Reading a minibinder interface, swap by swap

The target is a SufE family protein from Sphingomonadales: MPLLFSDLADEWDAALDSDDRYRALIEFGRRLPPMDPALKTSATKVPGCSADVWVYPLEDNGLLRFQADSNADITRGVVAAIVSLVDGQTPAAILSTPIEAQLEALGLKRHLSANRTQGVPNMIARVREAAQRLAA

The starting design is a 71-residue minibinder: PSPEEIVEKLLELVETKSKKEVVQFLQRYAFISGNKELMNALDQLADDYNAGKISKDELKEELEKLKKKFQ

The two are predicted to dock like this:
Amino acid sequence: MPLLFSDLADEWDAALDSDDRYRALIEFGRRLPPMDPALKTSATKVPGCSADVWVYPLEDNGLLRFQADSNADITRGVVAAIVSLVDGQTPAAILSTPIEAQLEALGLKRHLSANRTQGVPNMIARVREAAQRLAA
Amino acid sequence: PSPEEIVEKLLELVETKSKKEVVQFLQRYAFISGNKELMNALDQLADDYNAGKISKDELKEELEKLKKKFQ
């Protein structure tokens, strides 16, 4: 089942309270396919995150696919949201995707502590760097 | 729930749940708290408790301080 950002956004916008938003984010993160443990290395680890976060880009015939995981449920939801915006797309599409604006429109940062929030730019950078590399 | 209600619930959970469950509840209540100061404090406690940097008794002490602050 493809991971669609619109599914998270729809559940989030329908949520009655913060607990509904919490559940929506956690369930969205649970939809991430299991990441191969061999890919959870220092090279794939996203720096600056208080939880462990791994993102592995894989090139497939001019498209990028992303495996991702985290050892914290909230952070797994966040990286799933980011991956859902870019997975299976060309480098040009990824580089033109307004990832920060989509997360801001959702209002996710209002629910994240400073420790959780400071890692988000690095997660976004990881997917953009992969796109920049492939585009070159 | 109010900040005080959140902290009171967490104090109850510390006594009745496993360490793993308590860490998850700290993170959940940080997310739903609606108070940035409480959110940051609870999330830091979750990380510290999970890493073994503070004991169960130390976690309870910190939660009691938070309860008093938000009373």

The site on the target includes helical residues Trp12, Ser18, Asp19, Arg21, Tyr22, Leu25, Asp73, Ile74, His111, Ala114, Asn115 and Arg116, along with loop residues Ser50, Ala51, Asn71, Ala72, Leu112 and Ser113. The binder faces it with its second helix (including positions 24 to 32) and third helix (including 36 to 50). All structures and binding changes here are computed, not measured. Each candidate is made from the parent, the best design so far. Swapped residues are always the binder's, and the partners they touch are the target's.

1. Arg28 forms a salt bridge with target Asp19 and rests on Tyr22, while Ile32 lies against Ser18 and Asp19. Is a candidate with arginine 28 to aspartate and isoleucine 32 to methionine worth synthesizing for tighter binding? Result: No, it is predicted to bind far worse, with no reliable placement on the target. An acid facing Asp19 may be repelled, though the swaps cannot be separated.

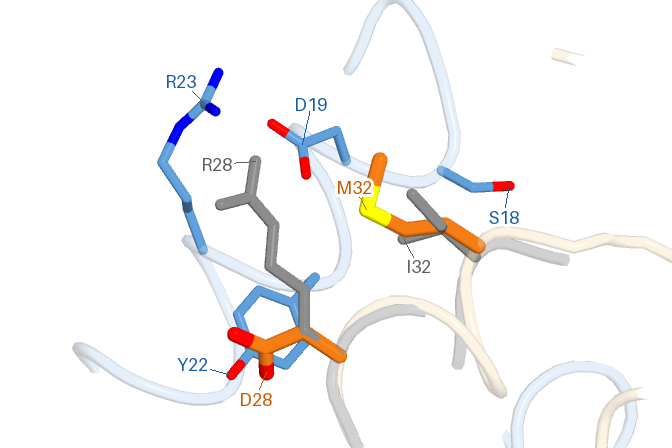
Arginine 28 to aspartate and isoleucine 32 to methionine on the parent's pose near Ser18, Asp19 and Tyr22, with old side chains gray, new ones orange and target residues blue. Throughout, dashed lines are the polar contacts of just the one model drawn; the text follows the consensus of the predictions, so the two can differ.

2. Phe31 nestles among target Trp12, Arg21, Tyr22, Leu25, Ile74 and His111. Lys36 hydrogen-bonds to the backbone of Lys109 and Leu112, Asp43 to Ser113, and both Asp43 and Asp47 pair with Arg116. Is binding preserved, improved or reduced after phenylalanine 31 to methionine, lysine 36 to valine, aspartate 43 to tyrosine and aspartate 47 to valine? Result: Greatly reduced in the prediction, with no dependable pose. Losing the ring and both acids together is probably too much.

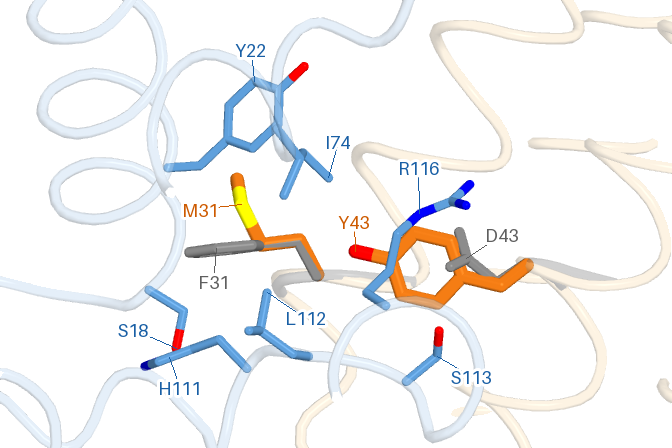
Phenylalanine 31 to methionine and aspartate 43 to tyrosine on the parent's pose, near Tyr22, His111 and Arg116.

3. Arg28 pairs with target Asp19 but also sits near the like-charged Arg23. What does arginine 28 to lysine do to binding? Result: Nothing notable; predicted binding holds steady and the parent stays. Lysine keeps the salt bridge and the packing on Tyr22, so either long, basic side chain seems to serve.

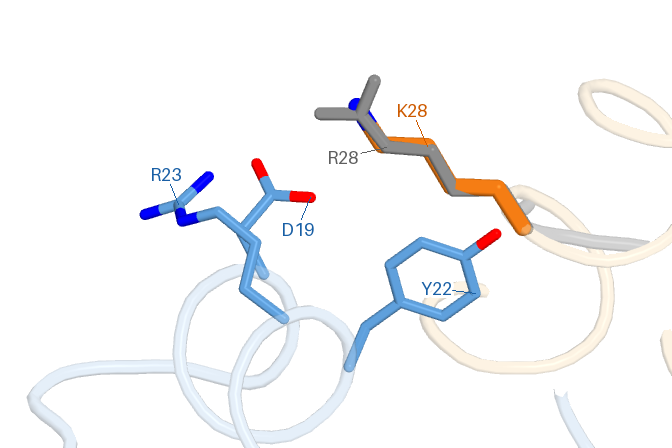
Arginine 28 to lysine beside Asp19, Tyr22 and Arg23.

4. Gln44 hydrogen-bonds to target Asn115. Is glutamine 44 to leucine expected to enhance or reduce affinity? Result: Expected to do neither, so the parent stays. Leucine makes no lasting contact, and other contacts come and go nearby. The hydrogen bond looks dispensable.

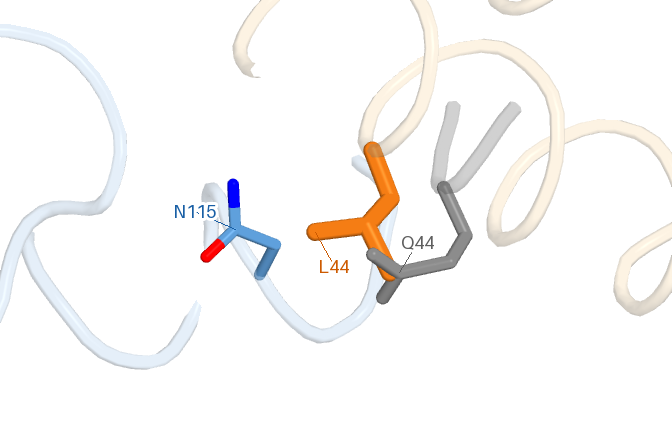
Glutamine 44 to leucine beside Asn115.

5. Met39 lies on target His111, Leu112 and Ser113, while Arg28 and Ile32 touch Asp19 and Asp43 holds Arg116. Is the combination of arginine 28 to leucine, isoleucine 32 to proline, methionine 39 to phenylalanine and aspartate 43 to serine a downgrade? Result: Yes, a large predicted downgrade, without a credible pose. Salt bridges are removed and proline may disrupt the helix, but no single cause is isolated.

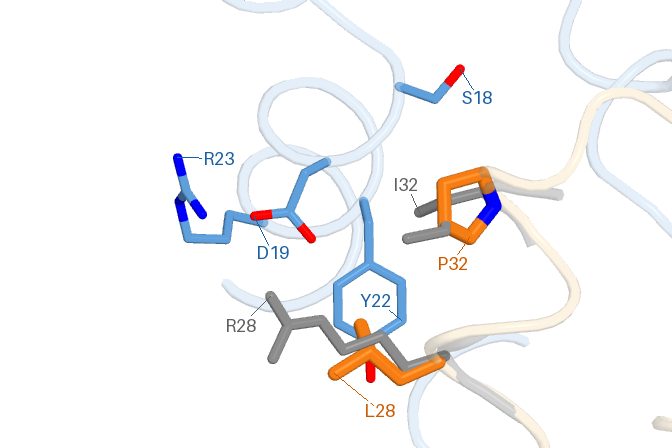
Arginine 28 to leucine and isoleucine 32 to proline on the parent's pose, near Ser18, Asp19 and Tyr22.

6. Phe31 occupies the pocket lined by target Trp12, Tyr22, Ile74 and His111. Is phenylalanine 31 to leucine worth making? Result: No, predicted binding is far worse, and this swap alone leaves the placement uncertain. Leucine is also hydrophobic, so the pocket probably needs the size and flat face of the ring.

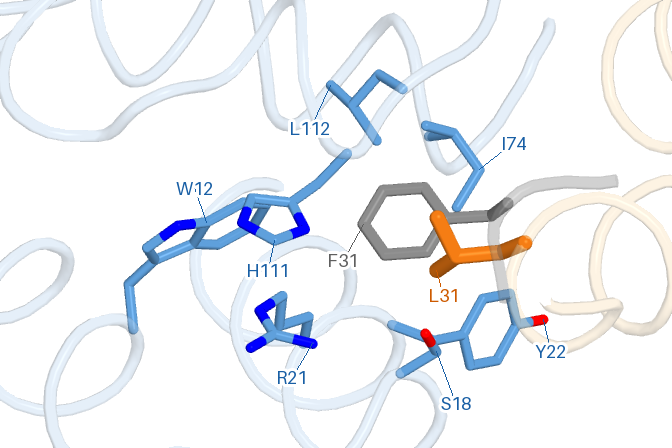
Phenylalanine 31 to leucine among Trp12, Tyr22, Ile74 and His111.

7. Gln24 grazes target Tyr22 and Asp73, Arg28 and Asp43 make salt bridges, and Lys36 reaches the target backbone. Do glutamine 24 to isoleucine, arginine 28 to glutamine, lysine 36 to tryptophan and aspartate 43 to tyrosine preserve, improve or reduce binding? Result: Sharply reduced in the model, which finds no convincing pose. Lost charge pairs and added bulk could both contribute.

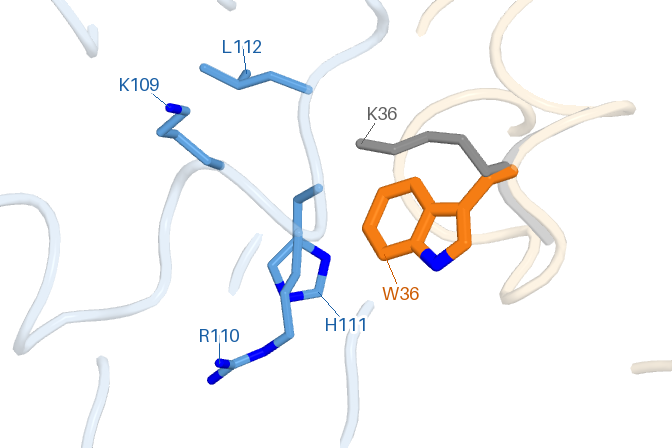
Lysine 36 to tryptophan on the parent's pose, near Lys109, Arg110 and Leu112.

8. Arg28, Phe31, Lys36 and Asp43 engage target Asp19, the pocket, the Leu112 backbone and Arg116, respectively. What do arginine 28 to asparagine, phenylalanine 31 to methionine, lysine 36 to leucine and aspartate 43 to serine do? Result: They greatly weaken predicted binding, and no pose is trustworthy. Losing the ring might suffice, given candidate 6.

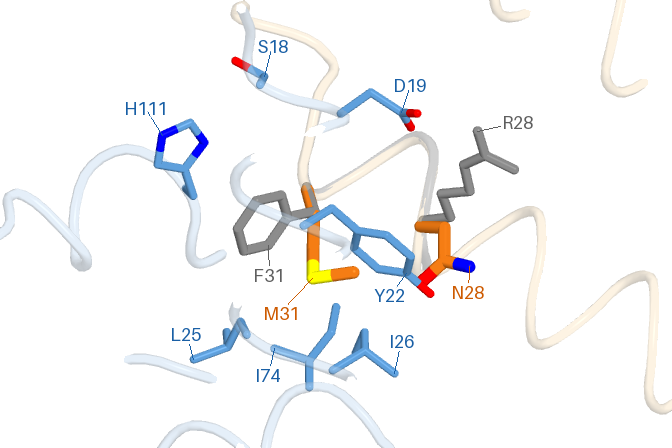
Phenylalanine 31 to methionine and arginine 28 to asparagine on the parent's pose, near Asp19, Tyr22 and His111.

9. Pro1 makes no steady contact, Gln24 brushes target Tyr22 and Asp73, Gln27 brushes Ile74 and Arg116, and Arg28 pairs with Asp19. Should proline 1 to methionine, glutamine 24 to glutamate, glutamine 27 to glutamate and arginine 28 to tyrosine enhance or reduce affinity? Result: Expected to be enhancing, and this becomes the parent. Glu27 forms a salt bridge with Arg116, while Tyr28 hydrogen-bonds to Asp19 and packs against it and Tyr22. Phe31 gains Ser18 and Leu112 but loses Leu25 and its backbone bond to His111. Met1 remains out of contact. The gains apparently outweigh placing both glutamates near the acidic Asp73, though the credit is shared.

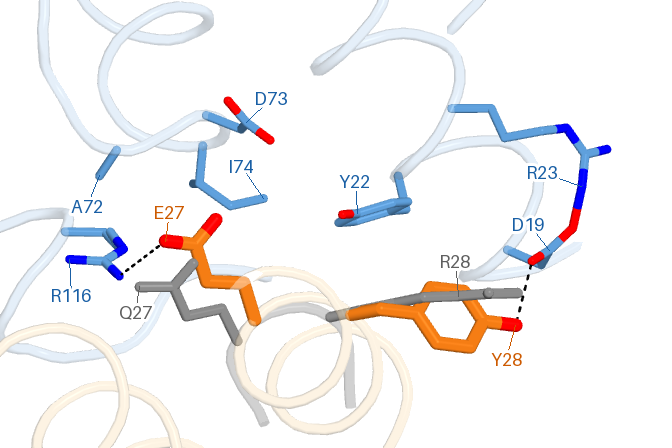
Glutamine 27 to glutamate and arginine 28 to tyrosine near Asp19, Tyr22, Asp73 and Arg116.

10. Tyr28 hydrogen-bonds to target Asp19 and leans on Tyr22. Is tyrosine 28 to phenylalanine a downgrade? Result: Yes, a large one in the prediction, with no settled pose. Only the hydroxyl is removed, suggesting that Asp19 needs a polar partner here.

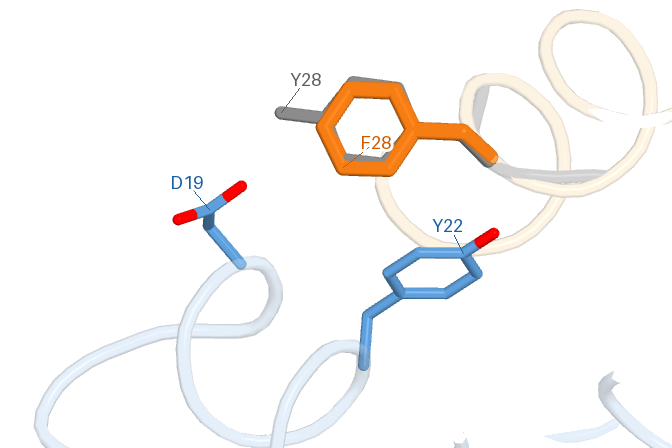
Tyrosine 28 to phenylalanine on the parent's pose, beside Asp19 and Tyr22.

11. Tyr28 offers target Asp19 both a ring and a hydroxyl. Is tyrosine 28 to lysine worth synthesizing? Result: No, it is predicted to bind worse. Lysine forms a salt bridge with Asp19 and touches Tyr22, but binder Phe31 loses Ser18 and Leu112, and binder Asp47 loses a hydrogen bond to Asn115. Tyrosine probably seats the binder better by combining bonding with broad packing.

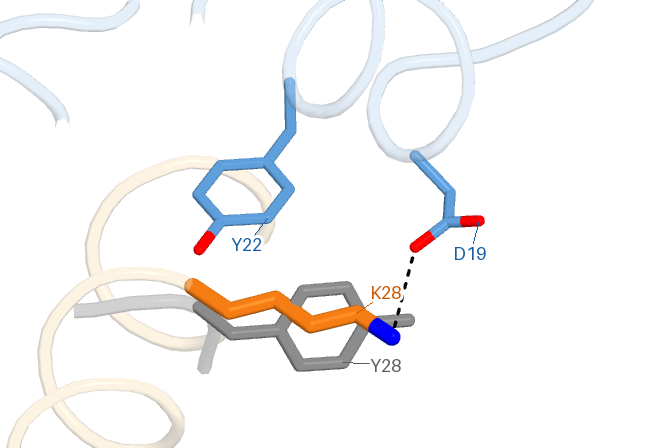
Tyrosine 28 to lysine beside Asp19 and Tyr22.

12. Glu27 pairs with target Arg116 close to Asp73. Is binding preserved, improved or reduced after glutamate 27 to aspartate? Result: Reduced, as modelled. Aspartate keeps the bridge and touches Ile74, yet the same Phe31 and Asp47 contacts disappear as in candidate 11. The shorter side chain may pull the binder out of position.

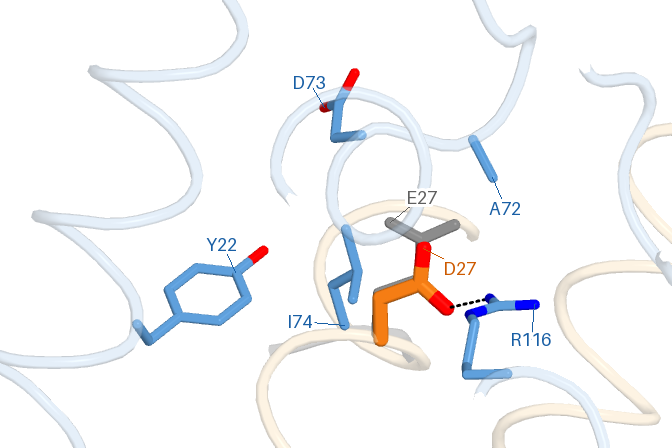
Glutamate 27 to aspartate near Asp73, Ile74 and Arg116.

13. Glu24 sits near target Asp73. Lys36 hydrogen-bonds to the backbone of Arg110 and Leu112, Gln44 to Asn115, and Asn50 to the Asn71 backbone. What do glutamate 24 to glutamine, lysine 36 to methionine, glutamine 44 to aspartate and asparagine 50 to serine do? Result: They weaken predicted binding greatly. Asp44 still bonds to Asn115, but Gln24 and Met36 only skim the target and Ser50 lets go. The lost backbone bonds may matter, though none is tested alone.

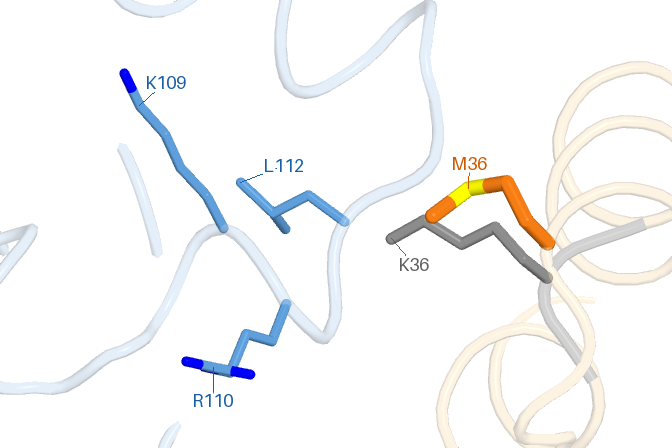
Lysine 36 to methionine near Lys109, Arg110 and Leu112.

14. Glu27 bridges to target Arg116, Met39 covers His111 through Ser113, Asn40 touches Ser113 and bonds to the Ala114 backbone, and Gln44 bonds to Asn115. Should glutamate 27 to methionine, methionine 39 to threonine, asparagine 40 to proline and glutamine 44 to histidine enhance or reduce affinity? Result: Expected to be strongly reducing. Met27 packs on Ala72, Ile74 and Arg116, and His44 keeps the Asn115 bond, but Thr39 and Pro40 scarcely reach the target. The missing bridge, thinner packing and a helical proline are all suspects.

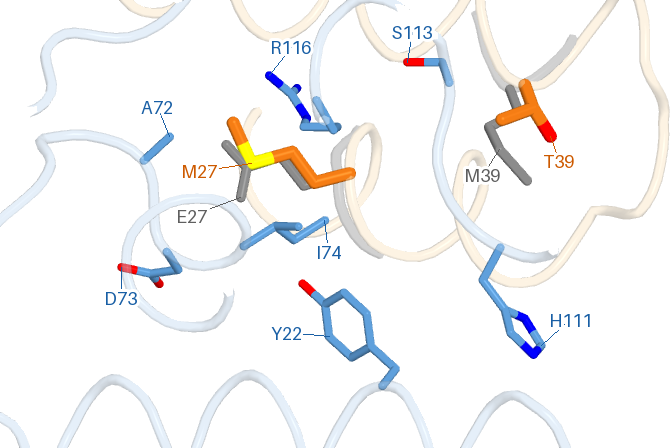
Glutamate 27 to methionine and methionine 39 to threonine near Ile74, His111, Ser113 and Arg116.

15. Phe31 fills the target's pocket, and Asp43 holds Ser113 and Arg116. Are phenylalanine 31 to isoleucine and aspartate 43 to glutamine a downgrade? Result: Yes, a steep predicted downgrade, with no reliable pose. Isoleucine probably fits the pocket poorly, and neutral glutamine cannot form a salt bridge.

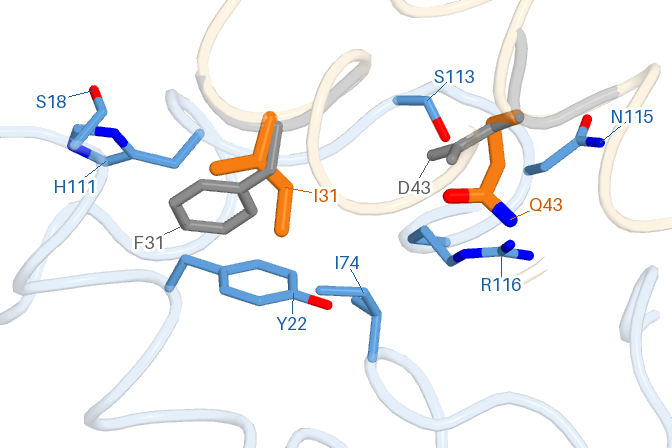
Phenylalanine 31 to isoleucine and aspartate 43 to glutamine on the parent's pose, near Tyr22, His111 and Arg116.

16. Asn50 hydrogen-bonds to the backbone of target Asn71. Is asparagine 50 to arginine worth synthesizing? Result: Yes, likely worth it; predicted binding improves, and this becomes the parent. Arginine keeps the bond and also lies against Asn71 and Ala72. That extra packing seems to outweigh the like charge of nearby target Arg116.

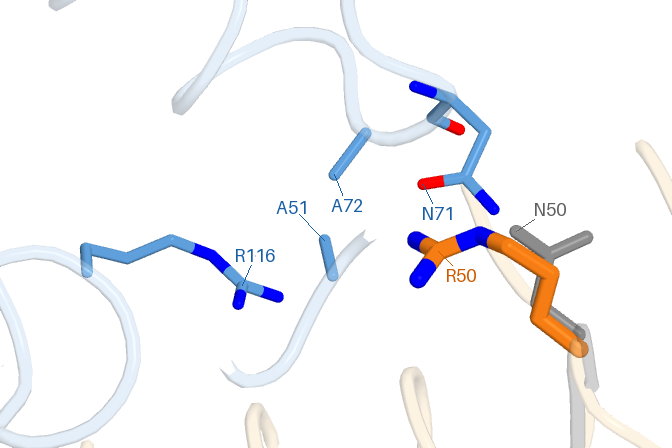
Asparagine 50 to arginine near Asn71, Ala72 and Arg116.

17. Asn40 bonds to the backbone of target Ala114, while Lys56, in the binder's fourth helix, has no steady partner. Is binding preserved, improved or reduced after asparagine 40 to aspartate and lysine 56 to isoleucine? Result: Improved in the prediction, so both swaps enter the parent. Asp40 keeps the bond, Ile56 stays out of contact, and binder Lys36 loses its bond to Leu112. The contacts do not explain the gain, and neither swap is isolated.

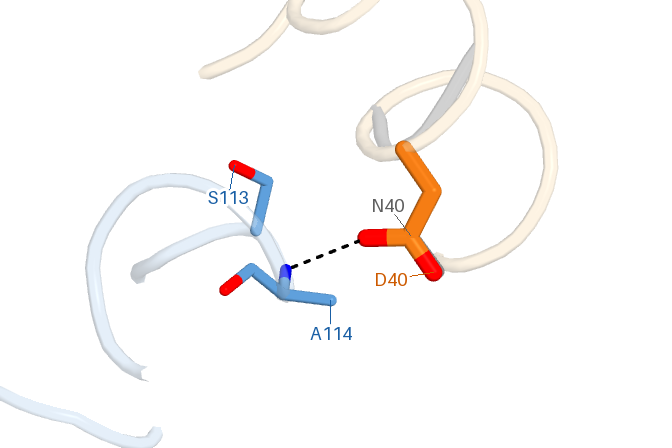
Asparagine 40 to aspartate beside Ser113 and Ala114.

18. Glu27 lies between attraction to target Arg116 and repulsion from Asp73. What does glutamate 27 to methionine do by itself? Result: It greatly weakens predicted binding. Methionine only brushes Tyr22, Ala72, Ile74 and Arg116, and contacts regained by binder Lys36 and Asp40 do not compensate. The salt bridge appears to be worth much more than relief from repulsion.

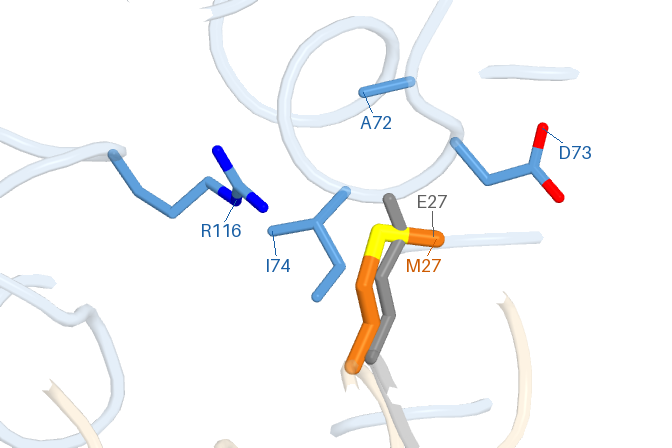
Glutamate 27 to methionine near Ala72, Asp73, Ile74 and Arg116.

19. Phe31 packs on target Trp12, Ser18, Arg21, Tyr22, Ile74, His111 and Leu112. Is phenylalanine 31 to tyrosine expected to enhance or reduce affinity? Result: Expected to be strongly reducing. Tyrosine stays at the pocket but loses Trp12 and Ile74. There is probably no comfortable place for its hydroxyl.

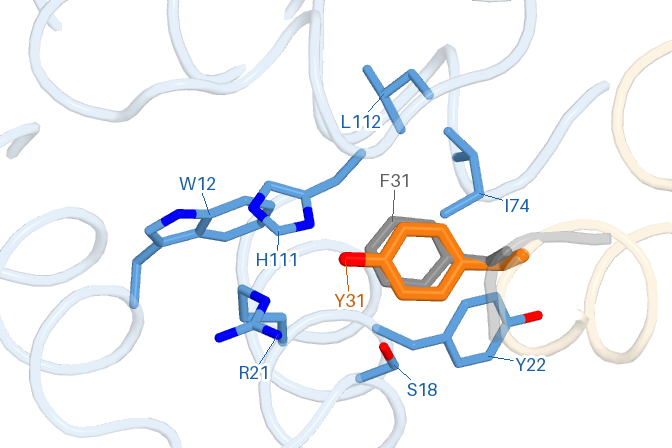
Phenylalanine 31 to tyrosine among Trp12, Tyr22, Ile74 and His111.

The best design overall is candidate 17: MSPEEIVEKLLELVETKSKKEVVEFLEYYAFISGNKELMDALDQLADDYRAGKISIDELKEELEKLKKKFQ

It carries Met1, Glu24, Glu27, Tyr28, Asp40, Arg50 and Ile56. Its interface is modelled with confidence, and it is predicted to bind far better than the starting design.

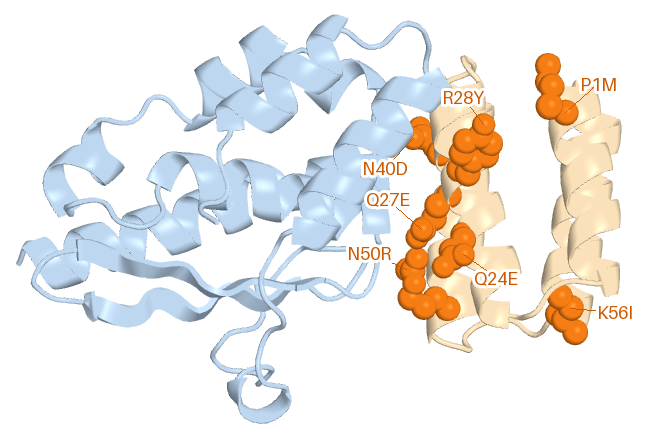
The final complex, with the target pale blue, the binder pale orange and side chains that differ from the start as orange spheres.

The predictions favor a binder anchored by phenylalanine at 31, in the target pocket around Trp12, Tyr22, Ile74 and His111. Position 28 needs a partner for target Asp19: tyrosine does best, and lysine is a weaker substitute. Target Arg116 favors acids, with glutamate at binder position 27 preferred over the shorter aspartate. Binder Asp43 and Asp47 also pair with it, and Met39 covers target His111 through Ser113, although these residues were changed only alongside others. Arginine at 50 suits the target's Asn71 and Ala72 loop, while position 44 looks tolerant.

The predictions argue against leucine or tyrosine at 31, a ring without its hydroxyl at 28, and a hydrophobic replacement for the acid at 27. Prolines in the contacting helices and the removal of Asp43 appear only in combinations that fare poorly, so both call for caution.